A phenylalanine sits on a strand of the target, a Tat pathway signal sequence domain protein from Rhodobacterales, in a site that mixes hydrophobic side chains with charged ones. A 93-residue minibinder is modelled against this site. All structures and binding outcomes here come from computation, and none is an experimental measurement.

Target sequence: MMNVSRMTGFAAALAMSMAGVTTASAQDAAAEFSLELNNAAETSAGDCRLTFVASNGLGQDLGDIAYEVAVFDGSGIVSRILVLELGSLTEGKTKVLQFDLAGQPCSNTSRIIVNAVAACTLADGTVAGDLCLSGLAAGSRGAIQFGI

Starting binder sequence: GRTIDVDVRIESDDPARPRITAEVRDPDLELRLATHRGRATITVRPKDDDTQHVVEIPLVDDLDERAEALRDELRLLIRRAKGTDDEVVVYFD

Here is the predicted structure of the unmutated complex.
């Protein structure tokens, strides 16, 4: 069996793959700001009500966090570029935010992406630079996609 | 009776990136206006409600067109936030 004697490298790779599988648990332990589009529902006025769940796991208290998002219509065309202001969020806290997209129904909304960070400051007012983007985990539980 | 006044101030050190602020004269509403990369996001929230009503406009160079867009969207958002057809009067500084 020619390839069996080279299994030492594969066995070391298997040992490294057990350490490499820890990448999944390292991902779970990674510092992150989690932003989940938890629900999207039509209002009686014909607006799309977006419910976001935001959780601050970045290790820092945030004083002002806002994202510029691009909203795509049912044809996949960018219909809006909005700044969603999330406000302050203390480390380890979760909050629920609702945004009604005035004049934009959910039935004509296919996808929302985070296009840029509009604000990222610590509670003391310090500008945190790239922290709110590099640490962002965006996802959706529903039919409207939400991501980076 | 049911007139809601909004004051809009446009400060422009750079015509391509004007700084716009707005204030609603209504004790029950919060109004925010954020400018970012040639766009304005307008947010109105009832103070007793966590729901934020949002709209976006591009900040065009034509001042009359920009003012008309601001009036139209402010009227829309305030009606959404109050749930009424109150008259909304927008004043530009």

At the start, binder Gln52 and Val54 in strand 5 pair backbone to backbone with the target around that phenylalanine, Phe99. Binder strands 3 and 4 cover target Ile81, Leu82 and Val83, and helix 1 reaches target Asp47. Each mutant is made from and compared with the working design, the best so far, which is initially this starting binder.

Is the target predicted to be bound less tightly after R37D and T41V?

Prediction: Yes, far less tightly, and the binder cannot be reliably placed. Its loop residue Arg37 forms a salt bridge with target Glu68, which aspartate would probably repel. In strand 4, valine keeps the shape of binder Thr41 but lacks a hydroxyl for hydrogen bonding to the backbone of target Val83. Either change could be responsible.

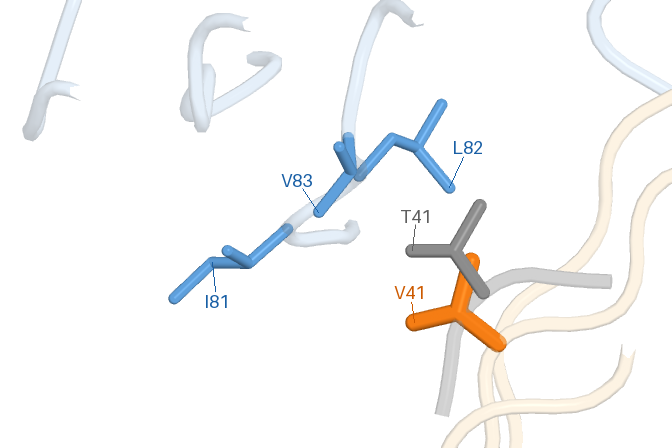
T41V beside target Ile81, Leu82 and Val83, with the old side chain gray, the new one orange and target residues blue. Throughout, dashed lines are the polar contacts of just the one model drawn; the text goes by what most predictions agree on, which may be fewer bonds.

Are R32M and L77E together expected to enhance or reduce affinity?

Prediction: They are expected to reduce it greatly, leaving no dependable model of the complex. Uncharged methionine cannot replace the salt bridge from binder Arg32, in strand 3, to target Glu85. L77E adds a charge where helix 1 grazes target Ala102.

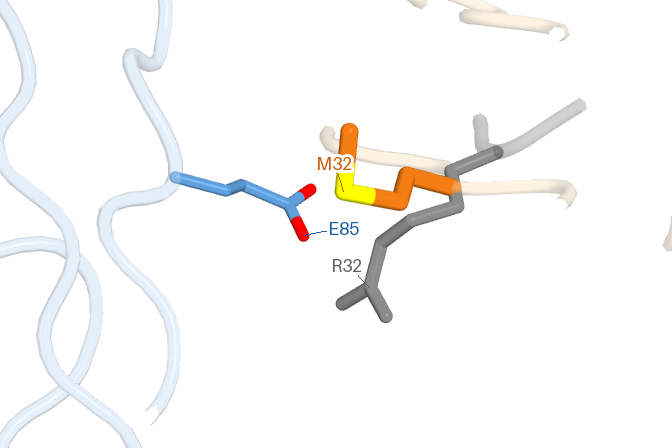
R32M near target Glu85, with the mutant laid onto the earlier pose.

Would the binder be expected to bind better or worse after L77H and R80M?

Prediction: Much worse, apparently, and its position is uncertain. Both mutations lie in helix 1, where binder Leu77 only brushes target Ala102, while binder Arg80 rests against target Ala45 and pairs with target Asp47. Losing that charge pair is a plausible cause.

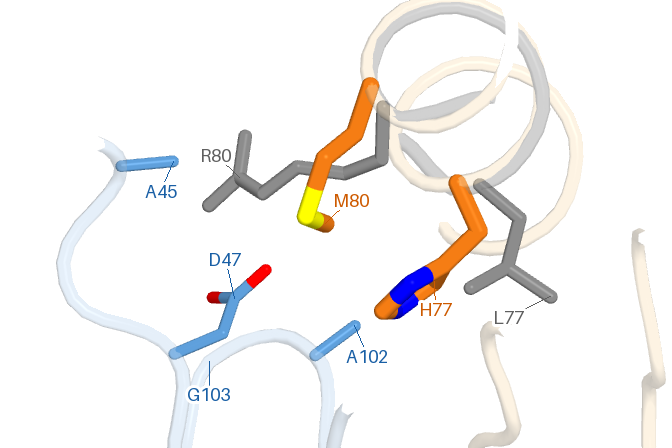
R80M and L77H overlaid on the earlier pose, near target Ala45, Asp47 and Ala102.

How should the mutant with R37I and L77Q rank against the working design in predicted binding?

Prediction: Far below it. Binder Ile37 hardly reaches target Glu68, so the salt bridge is gone, while Gln77 stays as peripheral as the leucine it replaces. Binder His36 and Arg39 also lose packing on target Glu68 and Ile81, and new contacts with target Val83 and Ala102 evidently do not compensate.

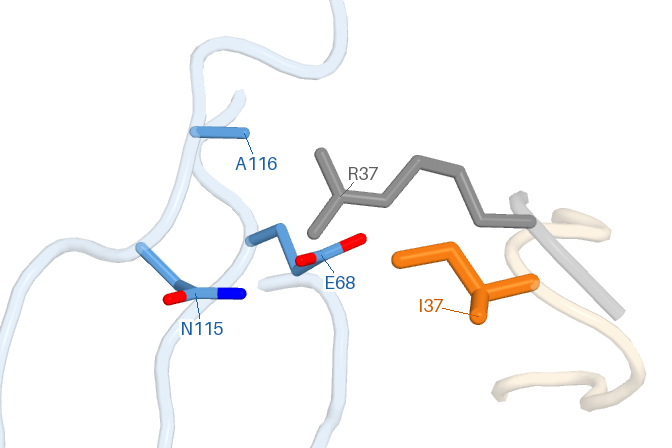
R37I with target Glu68, Asn115 and Ala116.

Do T3V and R32K make this a better binder in the model?

Prediction: Yes, they do, and both enter the working design. Binder Lys32 keeps arginine's packing and salt bridge with target Glu85. Position 3, in binder strand 1, has no lasting target contact before or after, and binder Leu76 stops packing against target Ala102. The contacts do not explain the gain.

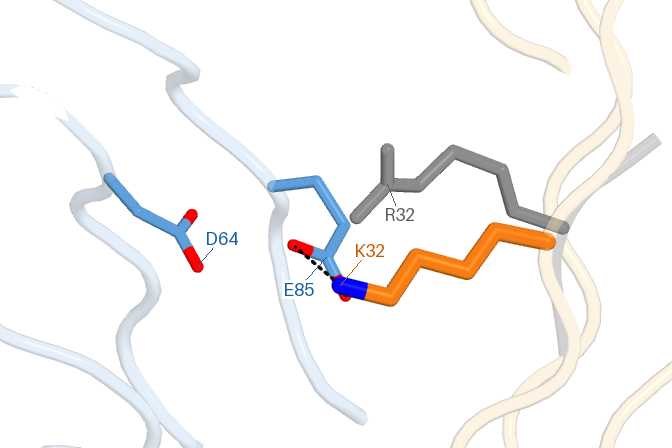
R32K with target Asp64 and Glu85.

How do T51R and R80N look for predicted binding?

Prediction: Poor; binding deteriorates sharply. Binder Thr51, in a loop, hydrogen bonds to target Gln98. Arginine loses that bond and brings its positive charge close to target Arg49. Meanwhile the short, neutral Asn80 of the binder gives up target Ala45 and Asp47, so repulsion and lost attraction may both contribute.

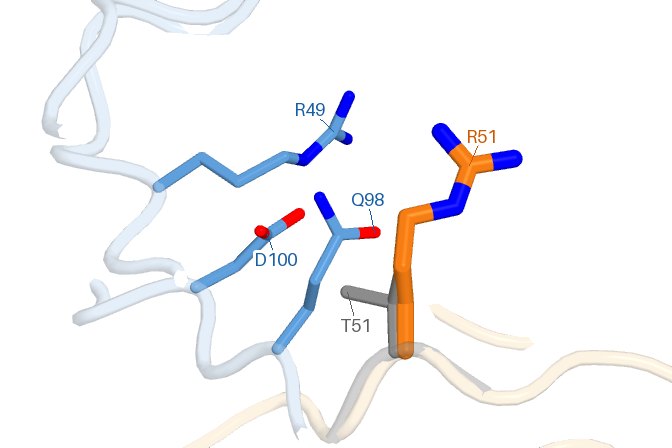
T51R with target Arg49, Gln98 and Asp100.

Should the target be held less tightly after R37A and E56R?

Prediction: Yes, far less tightly, with no clear bound arrangement. Alanine at binder position 37 cannot form the bridge to target Glu68. E56R reverses a charge in strand 5, where binder Glu56 lies against target Ile81 and Leu82, and nearby target Arg80 might repel the newcomer.

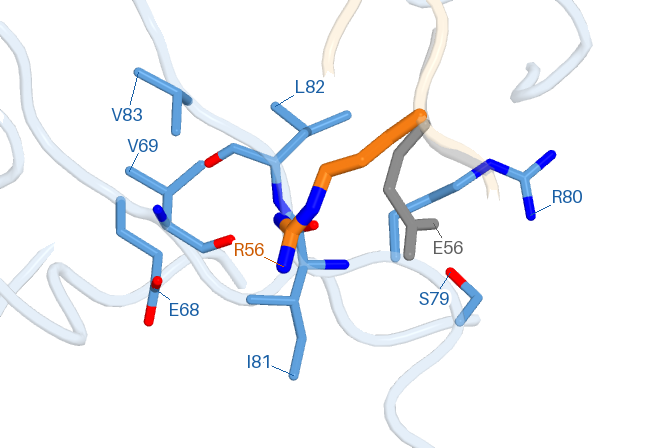
E56R overlaid on the earlier pose, with target residues including Arg80, Ile81 and Leu82.

Is the pair Q52R and R80L expected to be affinity-enhancing or affinity-reducing?

Prediction: Strongly reducing, and the new contacts cannot be trusted. Besides pairing strands, binder Gln52 lies against target Phe99 and hydrogen bonds to the backbone of target Glu85, a fit that arginine may not reproduce. Leucine at binder position 80 has no charge to offer target Asp47.

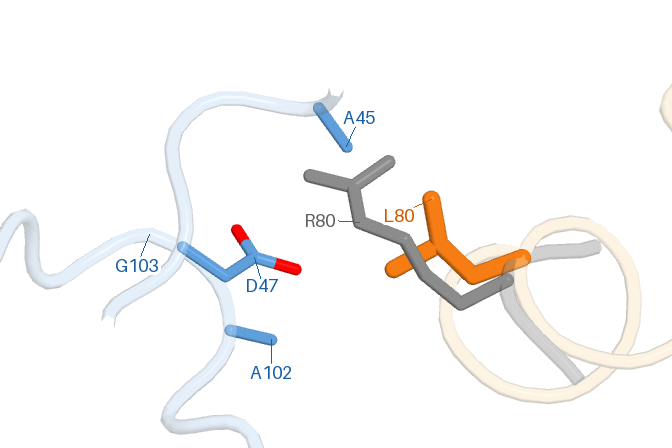
R80L laid onto the earlier pose, near target Ala45 and Asp47.

Would modelled binding be better or worse after R39W and L77A?

Prediction: Far worse, with no convincing placement. Binder Arg39, in strand 4, leans on target Ile81, and a rigid indole may fit there less well than a flexible chain. Binder Leu77 scarcely meets the target, though it might support the binder's own fold. The contacts leave the size of the loss unexplained.

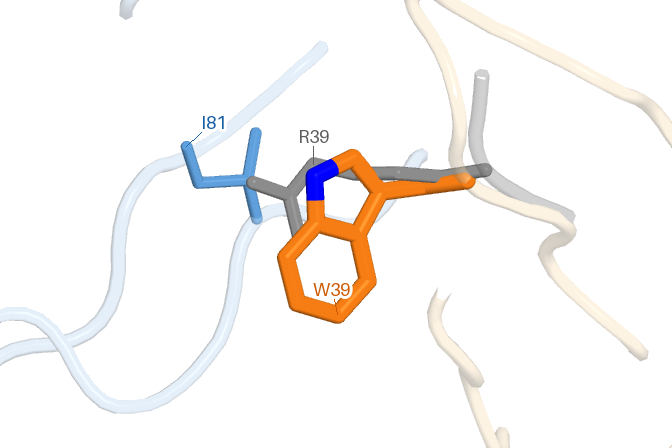
R39W overlaid on the earlier pose beside target Ile81.

Where should T51Y with V55W rank against the working design in computed binding?

Prediction: Far below it, without a reliable complex. Tyrosine replaces the small binder threonine that bonds to target Gln98, and tryptophan replaces binder Val55, which only skims target Ala102 from strand 5. Large rings may crowd the paired strands.

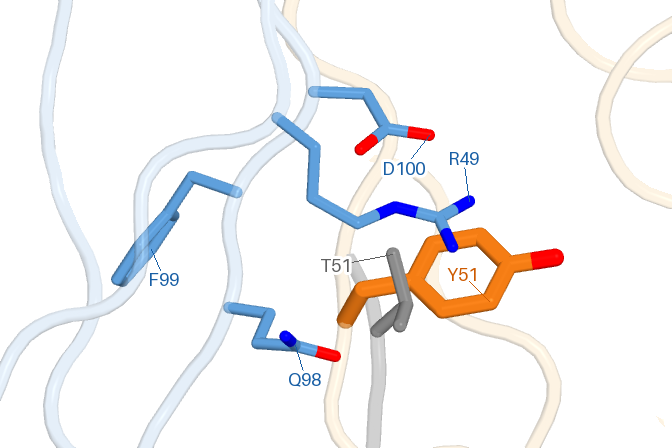
T51Y with target Arg49, Gln98, Phe99 and Asp100.

Are R37K and V55L predicted to make a better binder?

Prediction: No, a worse one. Binder Lys37 keeps the positive charge yet loses the salt bridge to target Glu68, suggesting that arginine's reach or its broad charged tip matters. Binder Leu55 makes only glancing contact with target Arg80, Leu82 and Ala102. Gains elsewhere, at target Val83 and the Ile81 backbone, appear insufficient.

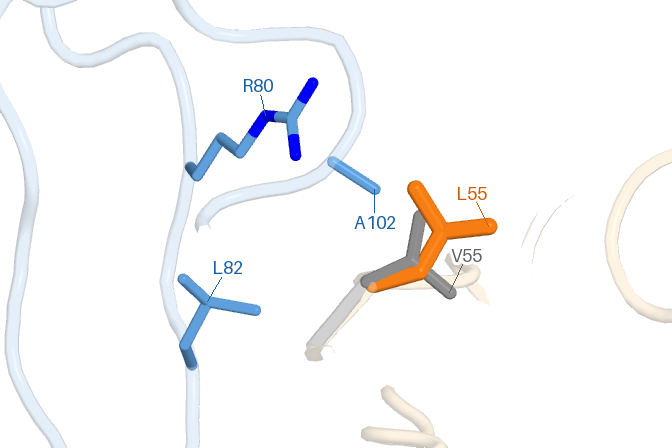
V55L with target Arg80, Leu82 and Ala102.

How do V54M and R80K look for binding in the model?

Prediction: Very poor, and the binder shifts. Its Val54 nestles against target Leu82 and Phe99, with backbone bonds to Asp100 and Ala102. Met54 instead bonds to target Gln98 and Asp100, so the strand pairing slips by two residues. Binder Lys80 trades target Asp47 for Asp100 and approaches the like charge of target Arg49, while binder Thr41 releases target Val83. Either mutation could drive the slip.

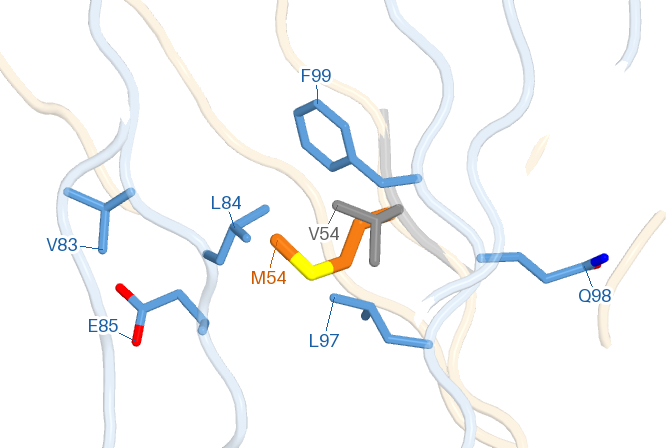
V54M with target Leu84, Glu85, Leu97 and Phe99, with the old binder laid onto the new pose.

Is a looser hold on the target expected after T41W and H53N?

Prediction: Yes, much looser, with the docking unresolved. Binder Thr41 fits against target Leu82 and Val83, where tryptophan brings bulk and no hydroxyl. H53N also alters the strand 5 side chain resting on target Asp100.

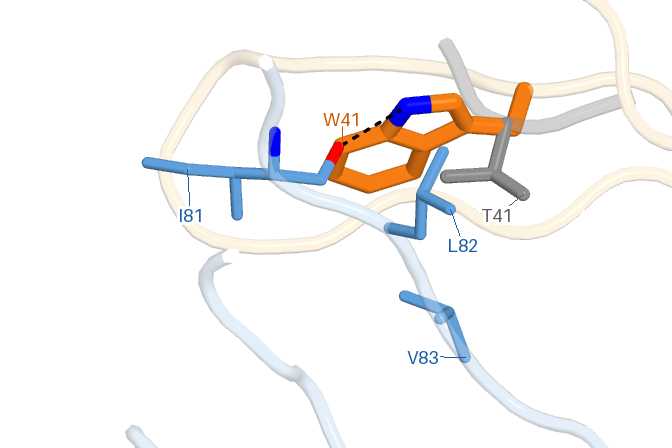
T41W with target Ile81, Leu82 and Val83.

Are T51Y and V54I expected to raise or lower affinity?

Prediction: They are expected to lower it greatly, and no trustworthy pose emerges. Isoleucine adds just one carbon to the binder beside target Leu82 and Phe99. That space may be tight, but T51Y, next to target Gln98, also appears in an earlier losing mutant and could account for the result alone.

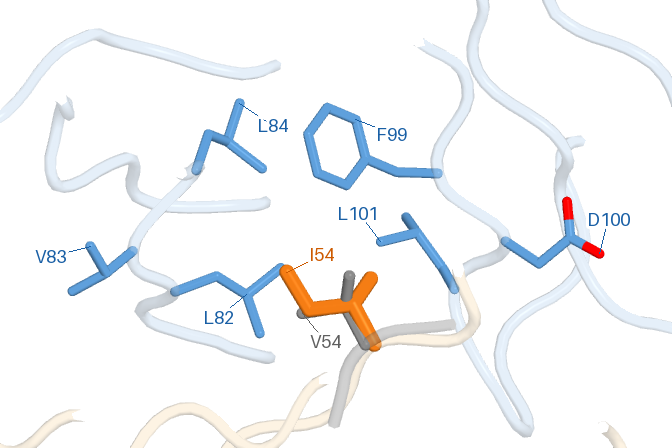
V54I among target residues including Leu82, Phe99 and Leu101.

Would the binder be predicted to do better or worse with Q52P and H53Q?

Prediction: Much worse, with its placement in doubt. Binder Gln52 makes backbone hydrogen bonds with target Gln98 and Asp100. Proline has no amide hydrogen to donate and probably disrupts this pairing, while H53Q changes the neighbouring side chain that touches target Asp100.

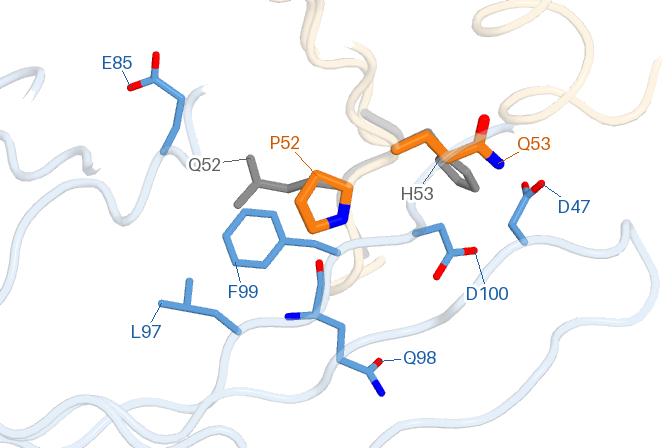
Q52P and H53Q overlaid on the earlier pose, near target Gln98, Phe99 and Asp100.

How should the V54F and V55M mutant rank against the working design in predicted binding?

Prediction: Far below it, with no settled position on the target. Both mutations replace compact, strand-favoring binder valines with larger residues. Phenylalanine may be too big for the space by target Leu82 and Phe99, though methionine near target Ala102 could share the blame.

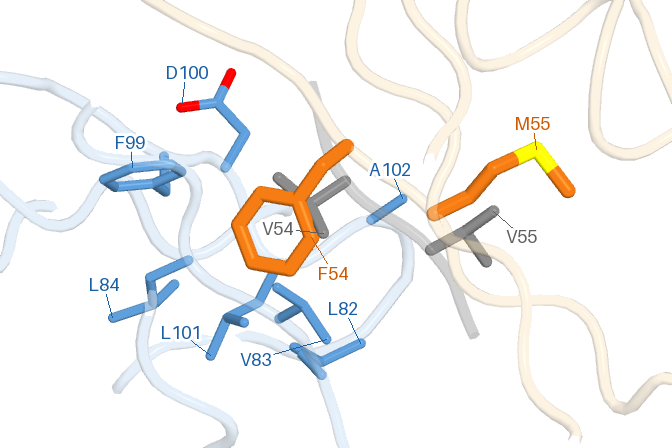
V54F and V55M with target residues including Leu82, Phe99 and Ala102.

Do A34W and V55T give a better binder in the model?

Prediction: Yes, they do, and the working design takes both. Binder Ala34, in strand 3, hardly reaches target Glu85, whereas Trp34 lies against target Val83 and Ala118. Binder Thr55 keeps valine's branched shape and only brushes target Arg80 and Ala102. Added hydrophobic packing is the likeliest explanation, although neither mutation is tested alone.

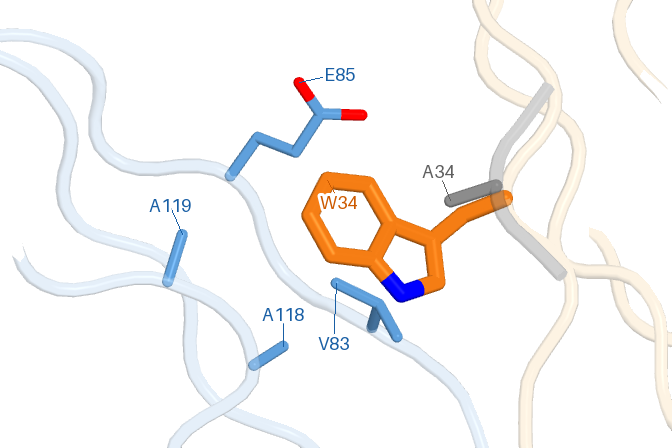
A34W with target Val83, Glu85, Ala118 and Ala119.

How do K32Y and T41R look for computed binding?

Prediction: Poor; binding falls steeply. Binder Tyr32 loses the salt bridge to target Glu85 and finds no stable partner. Binder Arg41 gains a bridge to target Glu68 and bonds to the backbone of target Ile81 instead of Val83. However, binder His36 loses its hydrogen bond to that glutamate, and Trp34 leaves target Ala118, so the new bridge may come at its neighbours' expense.

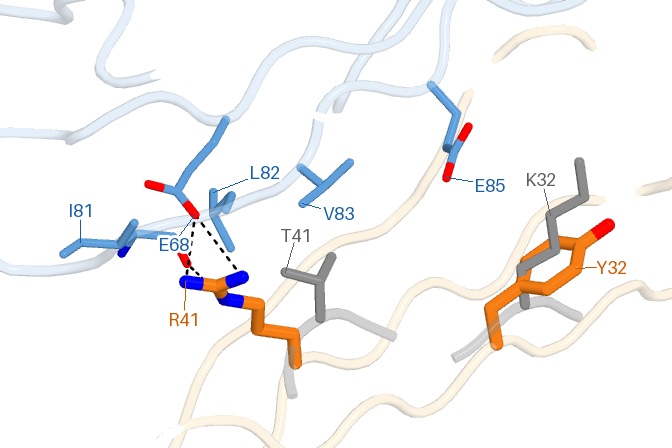
T41R and K32Y with target Glu68, Ile81, Val83 and Glu85.

The best design overall carries T3V, R32K, A34W and V55T. It is predicted to bind far better than the start, with a confidently modelled interface.

Final binder sequence: GRVIDVDVRIESDDPARPRITAEVRDPDLELKLWTHRGRATITVRPKDDDTQHVTEIPLVDDLDERAEALRDELRLLIRRAKGTDDEVVVYFD

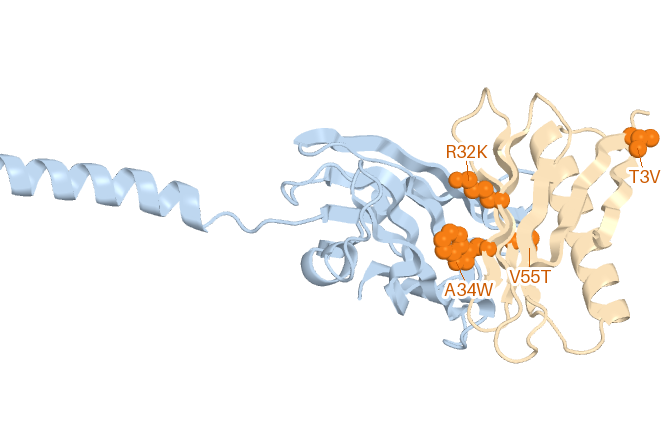
The whole final complex, with the target pale blue, the binder pale orange and side chains that differ from the start as orange spheres.

Because the mutations come in pairs, preferences at single positions are inferences. The predictions favor a binder strand paired with the target backbone from Gln98 to Ala102, with binder Gln52 and a compact Val54 against target Phe99 and a small, hydrogen-bonding Thr51 beside target Gln98. Over the target's hydrophobic patch around Val83, they favor binder Thr41 for its backbone bond, His36 and Glu56 for packing, and a large aromatic at position 34 reaching target Ala118.

Around this core, the predictions favor positive partners for the target's acids: lysine or arginine at binder position 32 for Glu85, arginine at 37 for Glu68, and arginine at 80 for Asp47. They disfavor removing those charges, placing a positive charge near target Arg49, putting proline in the paired strand, or enlarging binder positions 41, 51 and 54.